The target is a thioredoxin family protein from a Chloroflexota bacterium.

Target sequence: MAVTREQFESGMTYDAYKAQMSRNREQLEQNEKDVELKPADVKAFHDLPQPINVMTLAEDWCGDVVANLPVLGRLAQASNGKLNVRIHLRDQEPGSHIMDQHLNRGQFKSIPTLIFLDGNFRELGVWIERPDSVTKLREEKRQALYQQHPEWGDPSKPIAELPEEVRTQIQQATGAMRTETKPFANAEVVRELRELVERAIARQPV

Starting sequence of the nanobody binder, numbered sequentially along the chain: EVQLVESGGGVVQPGGSLRLSCVASRIDVEDTSMAWYRQTPGNQRDWLATIFRFSVTNYADSVKGRFTVSRDNAKNTVYLQMNSLRPEDTALYYCRDKNNDYWGQGTLVTVSS

Structure prediction before any mutation:
């Protein structure tokens, strides 16, 4: 087994994780408030036939943790005890050892990493970082922003070499685009997590 | 090198109390997550409690309500207050620096009449 009951149980609850955050806590809590769950999504987790345990690897400096962990937090809250979340820091034991066993594409220590486990702590599935659909949409919108602003130059180039006024314009437009796309991003996380748990239920013996 | 020194173990009657200390050197206990474990002969070390940043704490179900982890940053020391001790609490008790993965040498607690 990659994750033991003791390793899972020694992790923080979602609320304890928030309490020990040294940065991005306010943004994470705002992102949590911004999550909109549909009744069908709530029902899918509330009505799980057996509880599912989610071992989570996270760090508070990571933008994807700040963006996506709140979706898991809201789903766990809505699940009425069916989705049990424990959070370990990626860079502390036992989280660092578990991260080494769940490398993204065998190479990257990507976070958040969500390890879904049954009641015997057998692995049901792993969700990593962010939805591909969100990455694709935001890259498309970023390219469109650059087409509207020829003075920004090549979108493949780092902005550090650009004049400060141009860098500020890019950062402001990119921030607005990320805010505009947040409802889609949250919905995609919910969809992917729901698909994972529904697939896991379909494969388990009754 | 990080050094962790546990103390405060001893023999105590069932229902009694002990306070264990873990004095750290070359780290600041405020800046790391510190944990307590115990081990009986022939068994793996069992996790008991962790203290995180801002004194956020977490406990194993077997000790919740009886044990309390705390720290004194001025003394660079982590404590485990153990109340309502039972014979099954007899073990070698270790503190652990979770950031650097260092362990102390342990302190023995014996709960016996």
């Amino acid at each position: 087994m990659a994750v033991t009951r003791e390793q899972f149980e020694s992790g923080m609850t979602y609320d304890a994780y928030k309490a020990q955050m040294s940065r991005n806590r306010e943004q994470l809590e705002q992102n949590e408030k911004d999550v909109e769950l549909k009744p069908a999504d709530v029902k899918a987790f509330h009505d799980l036939p057996q509880p599912i345990n989610v071992m989570t690897l996270a760090e508070d400096w990571c933008g994807d943790v700040v963006a996506n962990l709140p979706v898991l937090g809201r789903l766990a809250q809505a699940s009425n005890g069916k989705l049990n979340v424990r959070i370990h820091l990626r860079d502390q034991e036992p989280g660092s050892h578990i991260m080494d066993q769940h490398l993204n594409r065998g190479q990257f220590k990507s976070i958040p990493t969500l390890i879904f486990l049954d009641g015997n702590f057998r692995e049901l599935g792993v969700w990593i970082e962010r939805p591909d659909s969100v990455t694709k949409l935001r890259e498309e919108k970023r390219q469109a922003l650059y087409q509207q602003h020829p003075e920004w130059g090549d979108p493949s180039k780092p902005i550090a070499e650009l004049p400060e006024e141009v860098r500020t314009q890019i950062q402001q437009a990119t921030g607005a685009m990320r805010t505009e796309t947040k409802p889609f991003a949250n919905a995609e996380v919910v969809r992917e997590l729901r698909e994972l748990v529904e697939r896991a239920i379909a494969r388990q013996p009754v | 090198e990080v050094q962790l020194v546990e103390s405060g173990g001893g023999v105590v009657q069932p229902g009694g109390s002990l306070r264990l200390s873990c004095v750290a050197s070359r780290i600041d206990v405020e800046d790391t997550s510190m944990a307590w474990y115990r081990q009986t002969p022939g068994n793996q070390r069992d996790w008991l409690a962790t203290i995180f940043r801002f004194s956020v704490t977490n406990y194993a179900d077997s000790v919740k309500g009886r044990f309390t982890v705390s720290r004194d940053n001025a003394k660079n020391t982590v404590y485990l207050q153990m109340n309502s001790l039972r014979p099954e609490d007899t073990a070698l008790y270790y503190c652990r620096d979770k950031n650097n993965d260092y362990w102390g040498q342990g302190t023995l607690v014996t709960v016996s009449s």

Every structure and binding effect described here was computed rather than measured, and any of them could be wrong.

Trial 1 made the substitution V56E in the parent sequence, the best design at that point. V56, in the binder's CDR2, lay against A16, A19 and Q20 of the target. With V56E, the predicted affinity of the binder for the target fell sharply, and the parent sequence was kept. The model did not place E56 with confidence, so its contacts could not be described. A likely reason is that a charged side chain was poorly suited to a surface formed largely by two alanines.

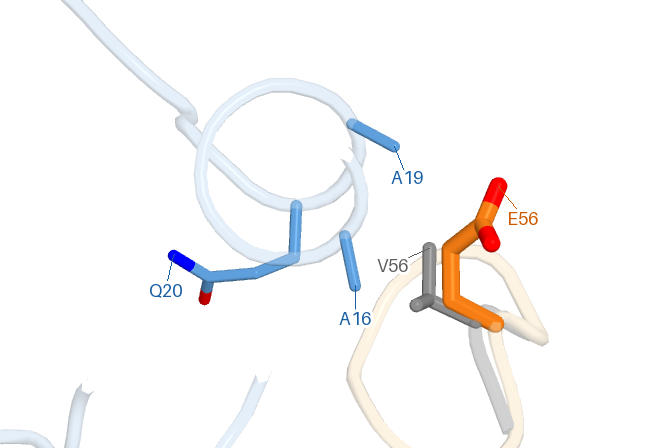
Close-up of V56E laid onto the earlier design's pose, with the old side chain in gray, the new one in orange and target residues A16, A19 and Q20 in blue. In every panel, a dashed line is a polar contact in that particular model; the discussion ignores those that don't recur across predictions.

Trial 2 combined F52L + F54L + D101G. In CDR2, F52 touched target residues M12 and Q20, and F54 touched Q20 and S22. In CDR3, D101 lay against E93 of the target despite their like charges. The binder carrying all three substitutions was predicted to underperform the running best by a wide margin, and the parent sequence stayed as it was. None of the new residues was placed confidently. Two aromatic rings and one acidic side chain were lost together, so the drop cannot be assigned to any one of them.

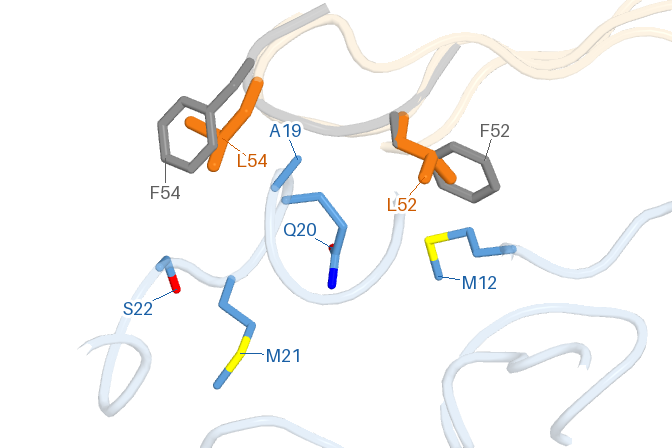
Close-up of F52L and F54L laid onto the earlier design's pose, with target residues M12, A19, Q20, M21 and S22.

Trial 3 tested D101E alone. D101 packed against E93 of the target, with the two negative charges close together. In comparison to the running best, the binder carrying D101E showed a large predicted loss of affinity, and it was not carried forward. E101 still placed its negative charge near E93 but no longer packed against it, while N58 of the binder gained a hydrogen bond to the backbone of E9. The longer acidic side chain probably kept the repulsion and gave up the contact that had accompanied it.

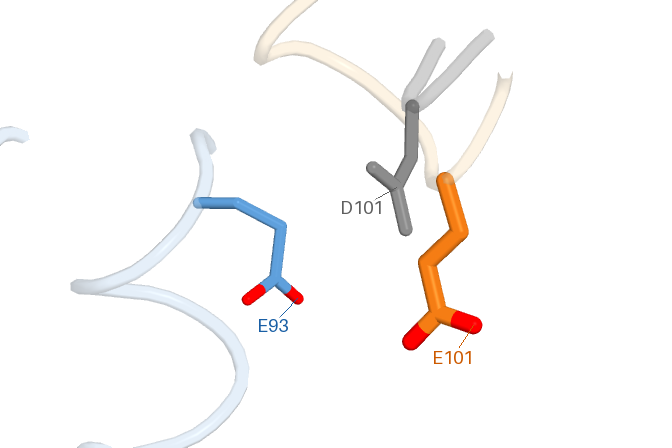
Close-up of D101E beside target residue E93.

Trial 4 made the substitution S33D. S33, in CDR1, formed a hydrogen bond to Q92 of the target. The model had S33D weakening the interface severely, so the parent sequence was retained. No reliable position was obtained for D33. Because Q92 has acidic neighbors, D91 and E93, an added negative charge may have been unwelcome there.

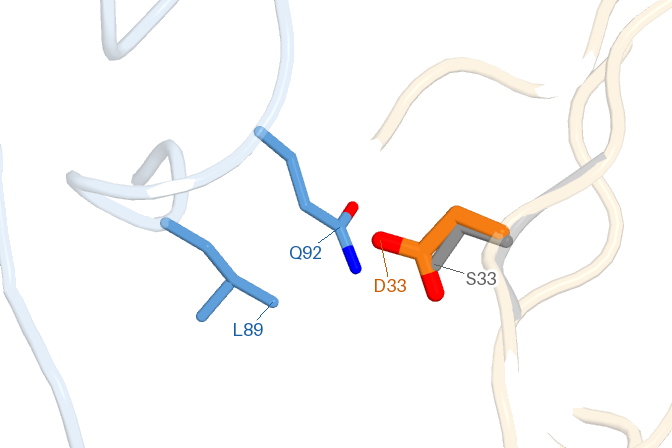
Close-up of S33D laid onto the earlier design's pose, with target residues L89 and Q92.

Trial 5 made the substitution R96S. R96, in CDR3, packed against E93 of the target. By the model's reckoning, the R96S variant was a much weaker binder than the running best, and the parent sequence went forward unchanged. The contacts of S96 were not resolved with confidence. Serine is short and uncharged, so it probably could not replace the reach and positive charge that arginine offered beside a glutamate.

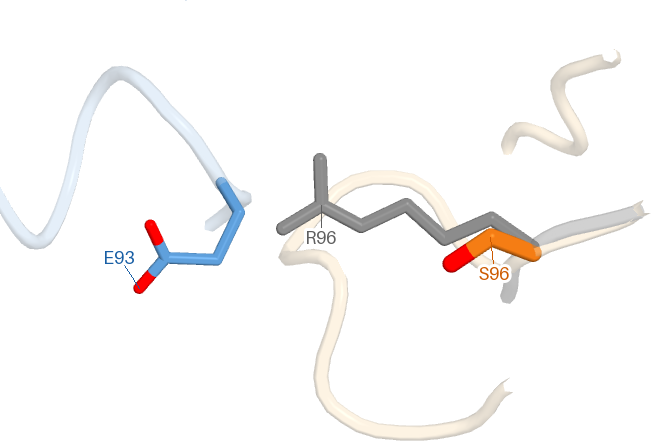
Close-up of R96S laid onto the earlier design's pose, with target residue E93.

Trial 6 combined F52L + R53N + K98R. F52 packed on M12 and Q20 of the target. R53 formed hydrogen bonds to Q20 and S22, packed on both, and made a salt bridge with D60. K98 shared a backbone-to-backbone hydrogen bond with E93. With these three substitutions, the affinity of the binder for the target was predicted to fall steeply, and the parent sequence was kept. None of the three new residues had a dependable placement. Asparagine is shorter than arginine and carries no charge, which may have cost the salt bridge, but the trial does not separate the three effects.

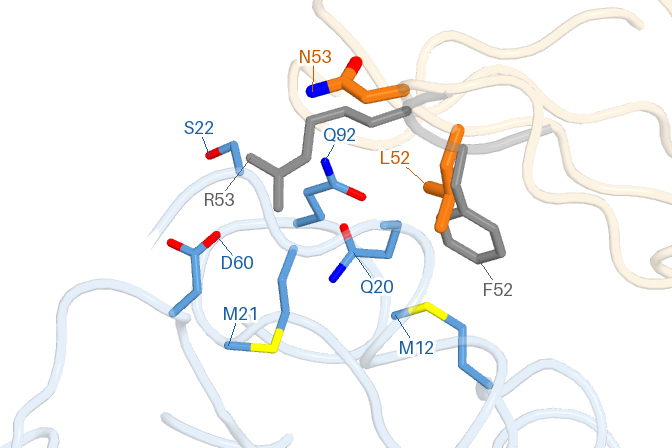
Close-up of F52L and R53N laid onto the earlier design's pose, with target residues M12, Q20, M21, S22, D60 and Q92.

Trial 7 combined S33E + F52H + D101S. The original residues were the hydrogen-bonding partner of Q92, the ring against M12 and Q20, and the acid packed on E93, respectively. The binder carrying this set was predicted to fall far short of the running best, and the parent sequence remained in place. The model gave no trustworthy contacts for the new residues. With three sites altered at once, the cause remains open.

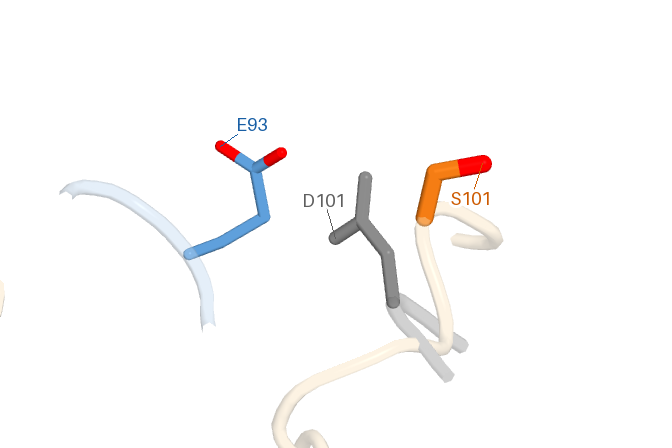
Close-up of D101S laid onto the earlier design's pose, with target residue E93.

Trial 8 returned to position 33 with S33R, again replacing the serine that was hydrogen-bonded to Q92 of the target. In comparison to the running best, the binder carrying S33R showed a large predicted loss of affinity, and it was set aside. R33 was not positioned confidently. Since a positive charge fared badly here as well as a negative one, repulsion alone is an unlikely explanation; the site may simply have had little tolerance for a larger, charged side chain.

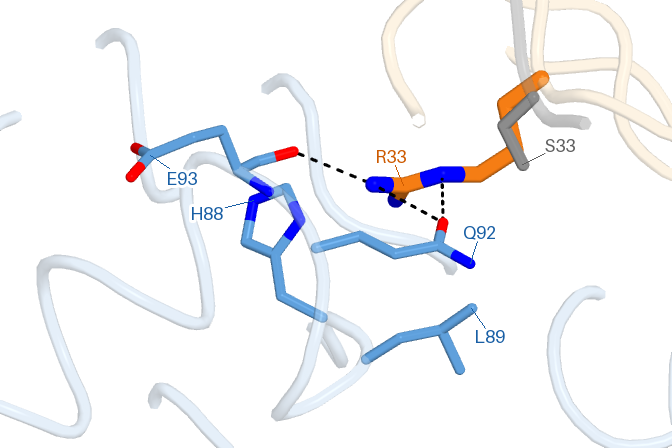
Close-up of S33R, with target residues H88, L89, Q92 and E93.

Trial 9 combined T32V + F54Y + K98Q. T32, in CDR1, had no steady contact with the target. F54 packed on Q20 and S22, and K98 had its backbone hydrogen bond with E93. The model had this combination strengthening the interface, and it became the new parent sequence. V32 still made no steady contact, and Y54 covered the same two target residues as before. Q98 kept the backbone bond and added side-chain hydrogen bonds to Q92 and to the backbone of E93, along with packing on both. N58 also gained a bond to the backbone of E9. The new contacts at Q98 are a plausible source of the gain, but the three substitutions were not tested separately.

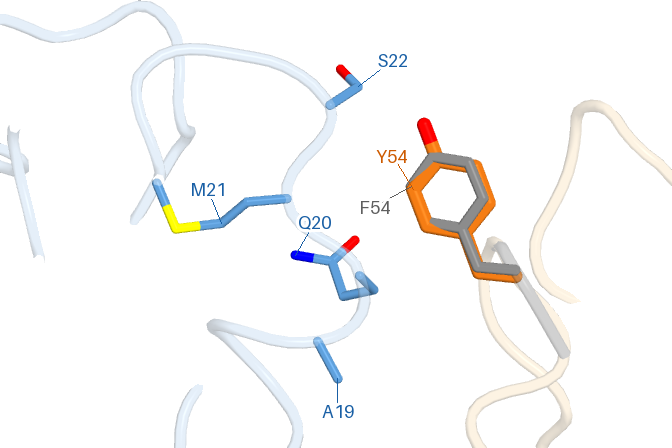
Close-up of F54Y, with target residues A19, Q20, M21 and S22.

Trial 10 made the substitution N99R in that new parent. N99, in CDR3, formed a hydrogen bond to Q92 of the target. By the model's reckoning, the N99R variant was a stronger binder than the running best, and it was carried forward. R99 packed on Q92 instead of bonding to it. The backbone of S33 gained a hydrogen bond to Q92, while Q98 lost its own. The positive charge probably suited a stretch of target that includes D91 and E93.

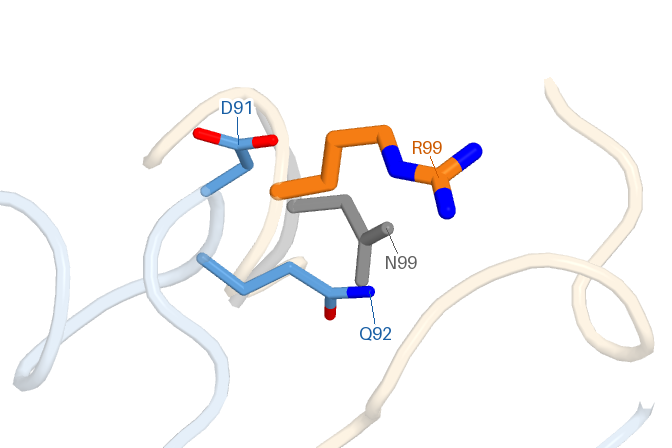
Close-up of N99R, with target residues D91 and Q92.

Trial 11 made the substitution N58H. N58, in CDR2, formed hydrogen bonds to the backbone of E9, S10 and G11 of the target. With N58H, the affinity of the binder for the target was predicted to fall, and the parent sequence was retained. H58 bonded to the backbone of G11 and T13 and packed on M12. The bulkier ring probably could not reproduce the compact bonding of asparagine.

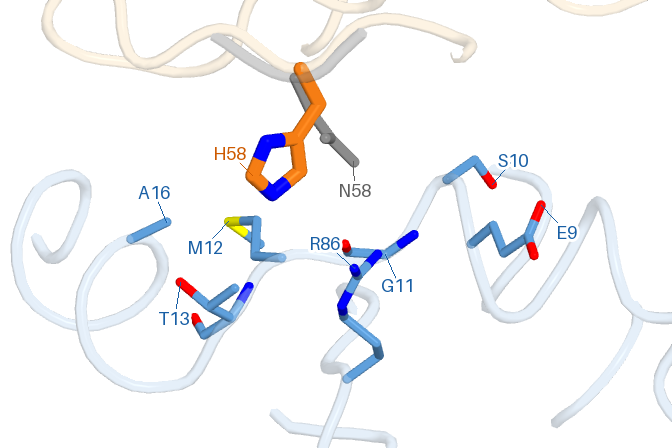
Close-up of N58H, with target residues E9, S10, G11, M12, T13, A16 and R86.

Trial 12 made the substitution R99W, replacing the arginine that packed on Q92 of the target. The binder carrying R99W was predicted to underperform the running best, so R99 stayed. W99 also packed on Q92, so the listed contacts do not account for the loss. Removing a positive charge near D91 and E93 is one possible reason.

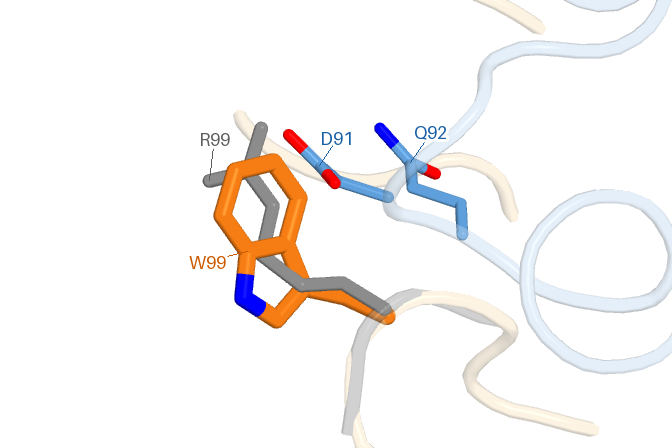
Close-up of R99W, with target residues D91 and Q92.

Trial 13 made the substitution Q98R. Q98 packed on E93 of the target and bonded to its backbone through both its own backbone and its side chain. In comparison to the running best, the binder carrying Q98R showed a predicted loss of affinity, and it was not adopted. R98 kept all of these contacts and added a hydrogen bond to S10, while N58 lost its bond to the backbone of S10. That exchange may have contributed, but the contacts do not clearly explain the result.

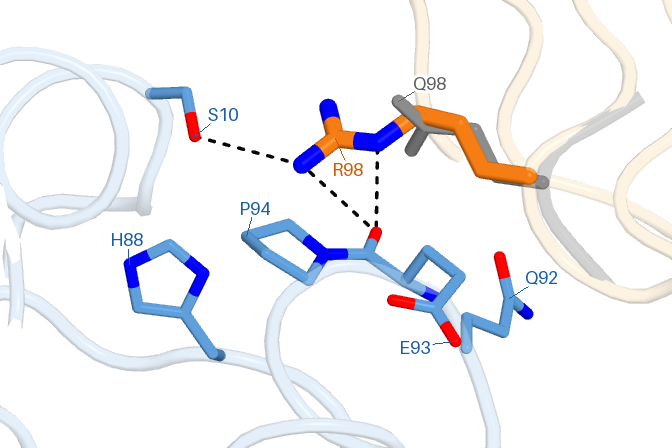
Close-up of Q98R, with target residues S10, H88, Q92, E93 and P94.

Trial 14 made the substitution V56F, at the valine resting on A16, A19 and Q20 of the target. The model had V56F weakening the interface drastically, and V56 was kept. F56 received no confident placement. Phenylalanine is hydrophobic, as valine is, so its greater size is the likelier problem.

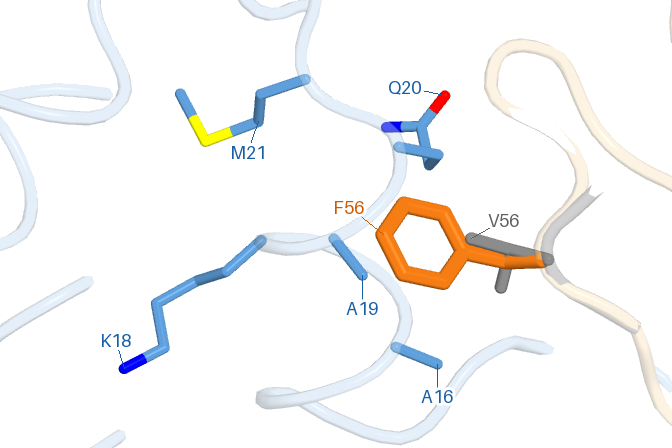
Close-up of V56F laid onto the earlier design's pose, with target residues A16, K18, A19, Q20 and M21.

Trial 15 made the substitution R53H. R53 bonded to the side chain and backbone of Q20, packed on Q20 and S22, and formed a salt bridge with D60 of the target. By the model's reckoning, the R53H variant was a weaker binder than the running best, and the parent sequence was unchanged. H53 retained only packing on Q20. The shorter side chain probably could not maintain arginine's polar and charged contacts.

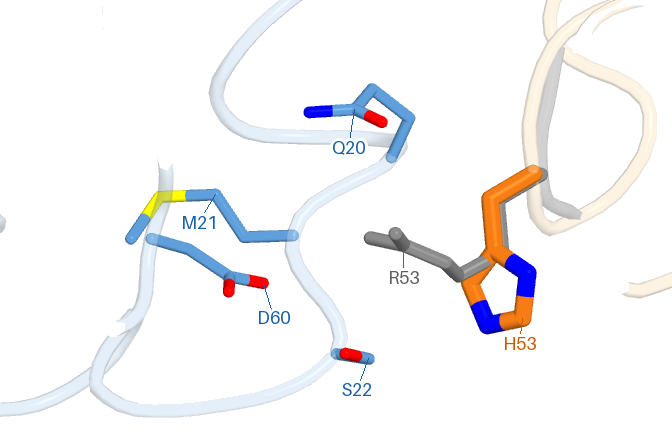
Close-up of R53H, with target residues Q20, M21, S22 and D60.

Trial 16 made the substitution Y54I, at the tyrosine packed on Q20 and S22 of the target. With Y54I, the affinity of the binder for the target was predicted to drop heavily, and Y54 was retained. I54 could not be placed reliably. Isoleucine has neither an aromatic ring nor a hydroxyl group, and losing the ring probably removed much of the contact surface.

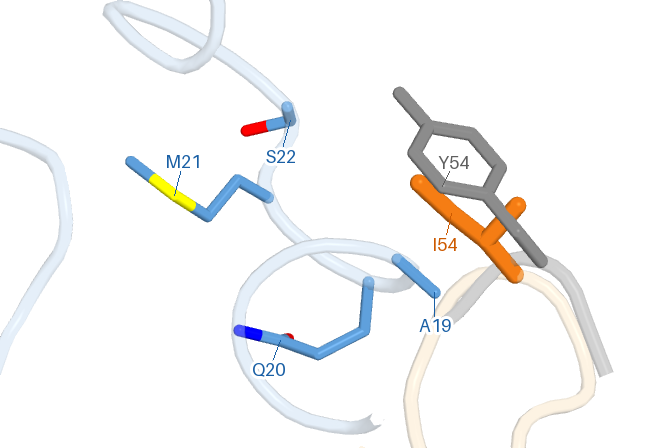
Close-up of Y54I, with target residues A19, Q20, M21 and S22.

Trial 17 made the substitution S33G. S33 bonded to Q92 of the target through both its backbone and its side chain. The binder carrying S33G was predicted to outperform the running best, and it became the parent sequence. G33 kept the backbone bond and lost the side-chain one. The serine side chain was therefore probably dispensable, in keeping with the poor results for larger, charged residues here.

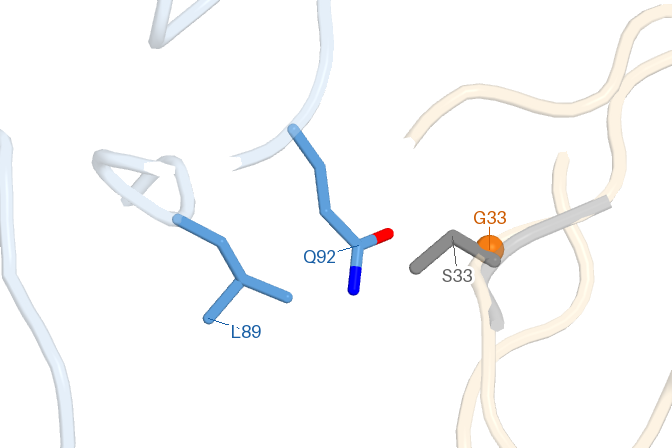
Close-up of S33G, with target residues L89 and Q92.

The best design overall was the one from trial 17, carrying T32V + S33G + F54Y + K98Q + N99R relative to the start, and it was predicted to bind far better than the starting sequence.

Final sequence: EVQLVESGGGVVQPGGSLRLSCVASRIDVEDVGMAWYRQTPGNQRDWLATIFRYSVTNYADSVKGRFTVSRDNAKNTVYLQMNSLRPEDTALYYCRDQRNDYWGQGTLVTVSS

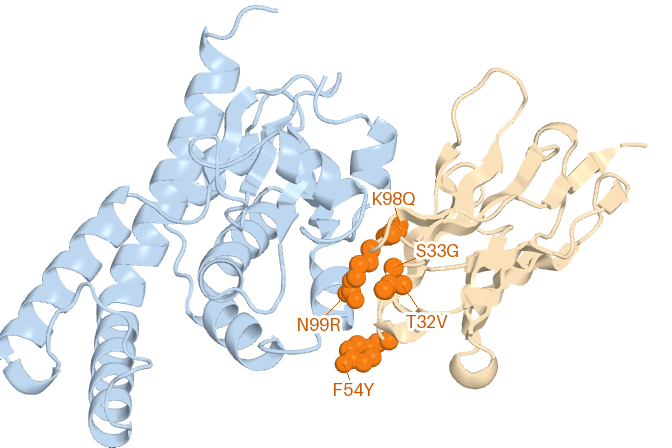
The whole final complex, with the target in pale blue, the binder in pale orange and the side chains that differ from the start as orange spheres.

For this target, the predictions favored a CDR2 that combines hydrophobic, aromatic and polar side chains. Position 56 needed a compact hydrophobic residue against A16 and A19; both a charge and a large ring were heavily penalized. Position 54 favored an aromatic residue over Q20 and S22. F52 was replaced only within combinations, so keeping its ring is a cautious choice rather than an isolated finding. Arginine was preferred at 53, and asparagine at 58 for its bonds to the target's backbone.

Around Q92 and E93, the predictions favored arginine at 96 and 99, and glutamine over arginine at 98. They also favored keeping D101, despite its like charge near E93, since lengthening it to glutamate was costly. Position 33 was best left without a side chain, and charged residues there were best avoided.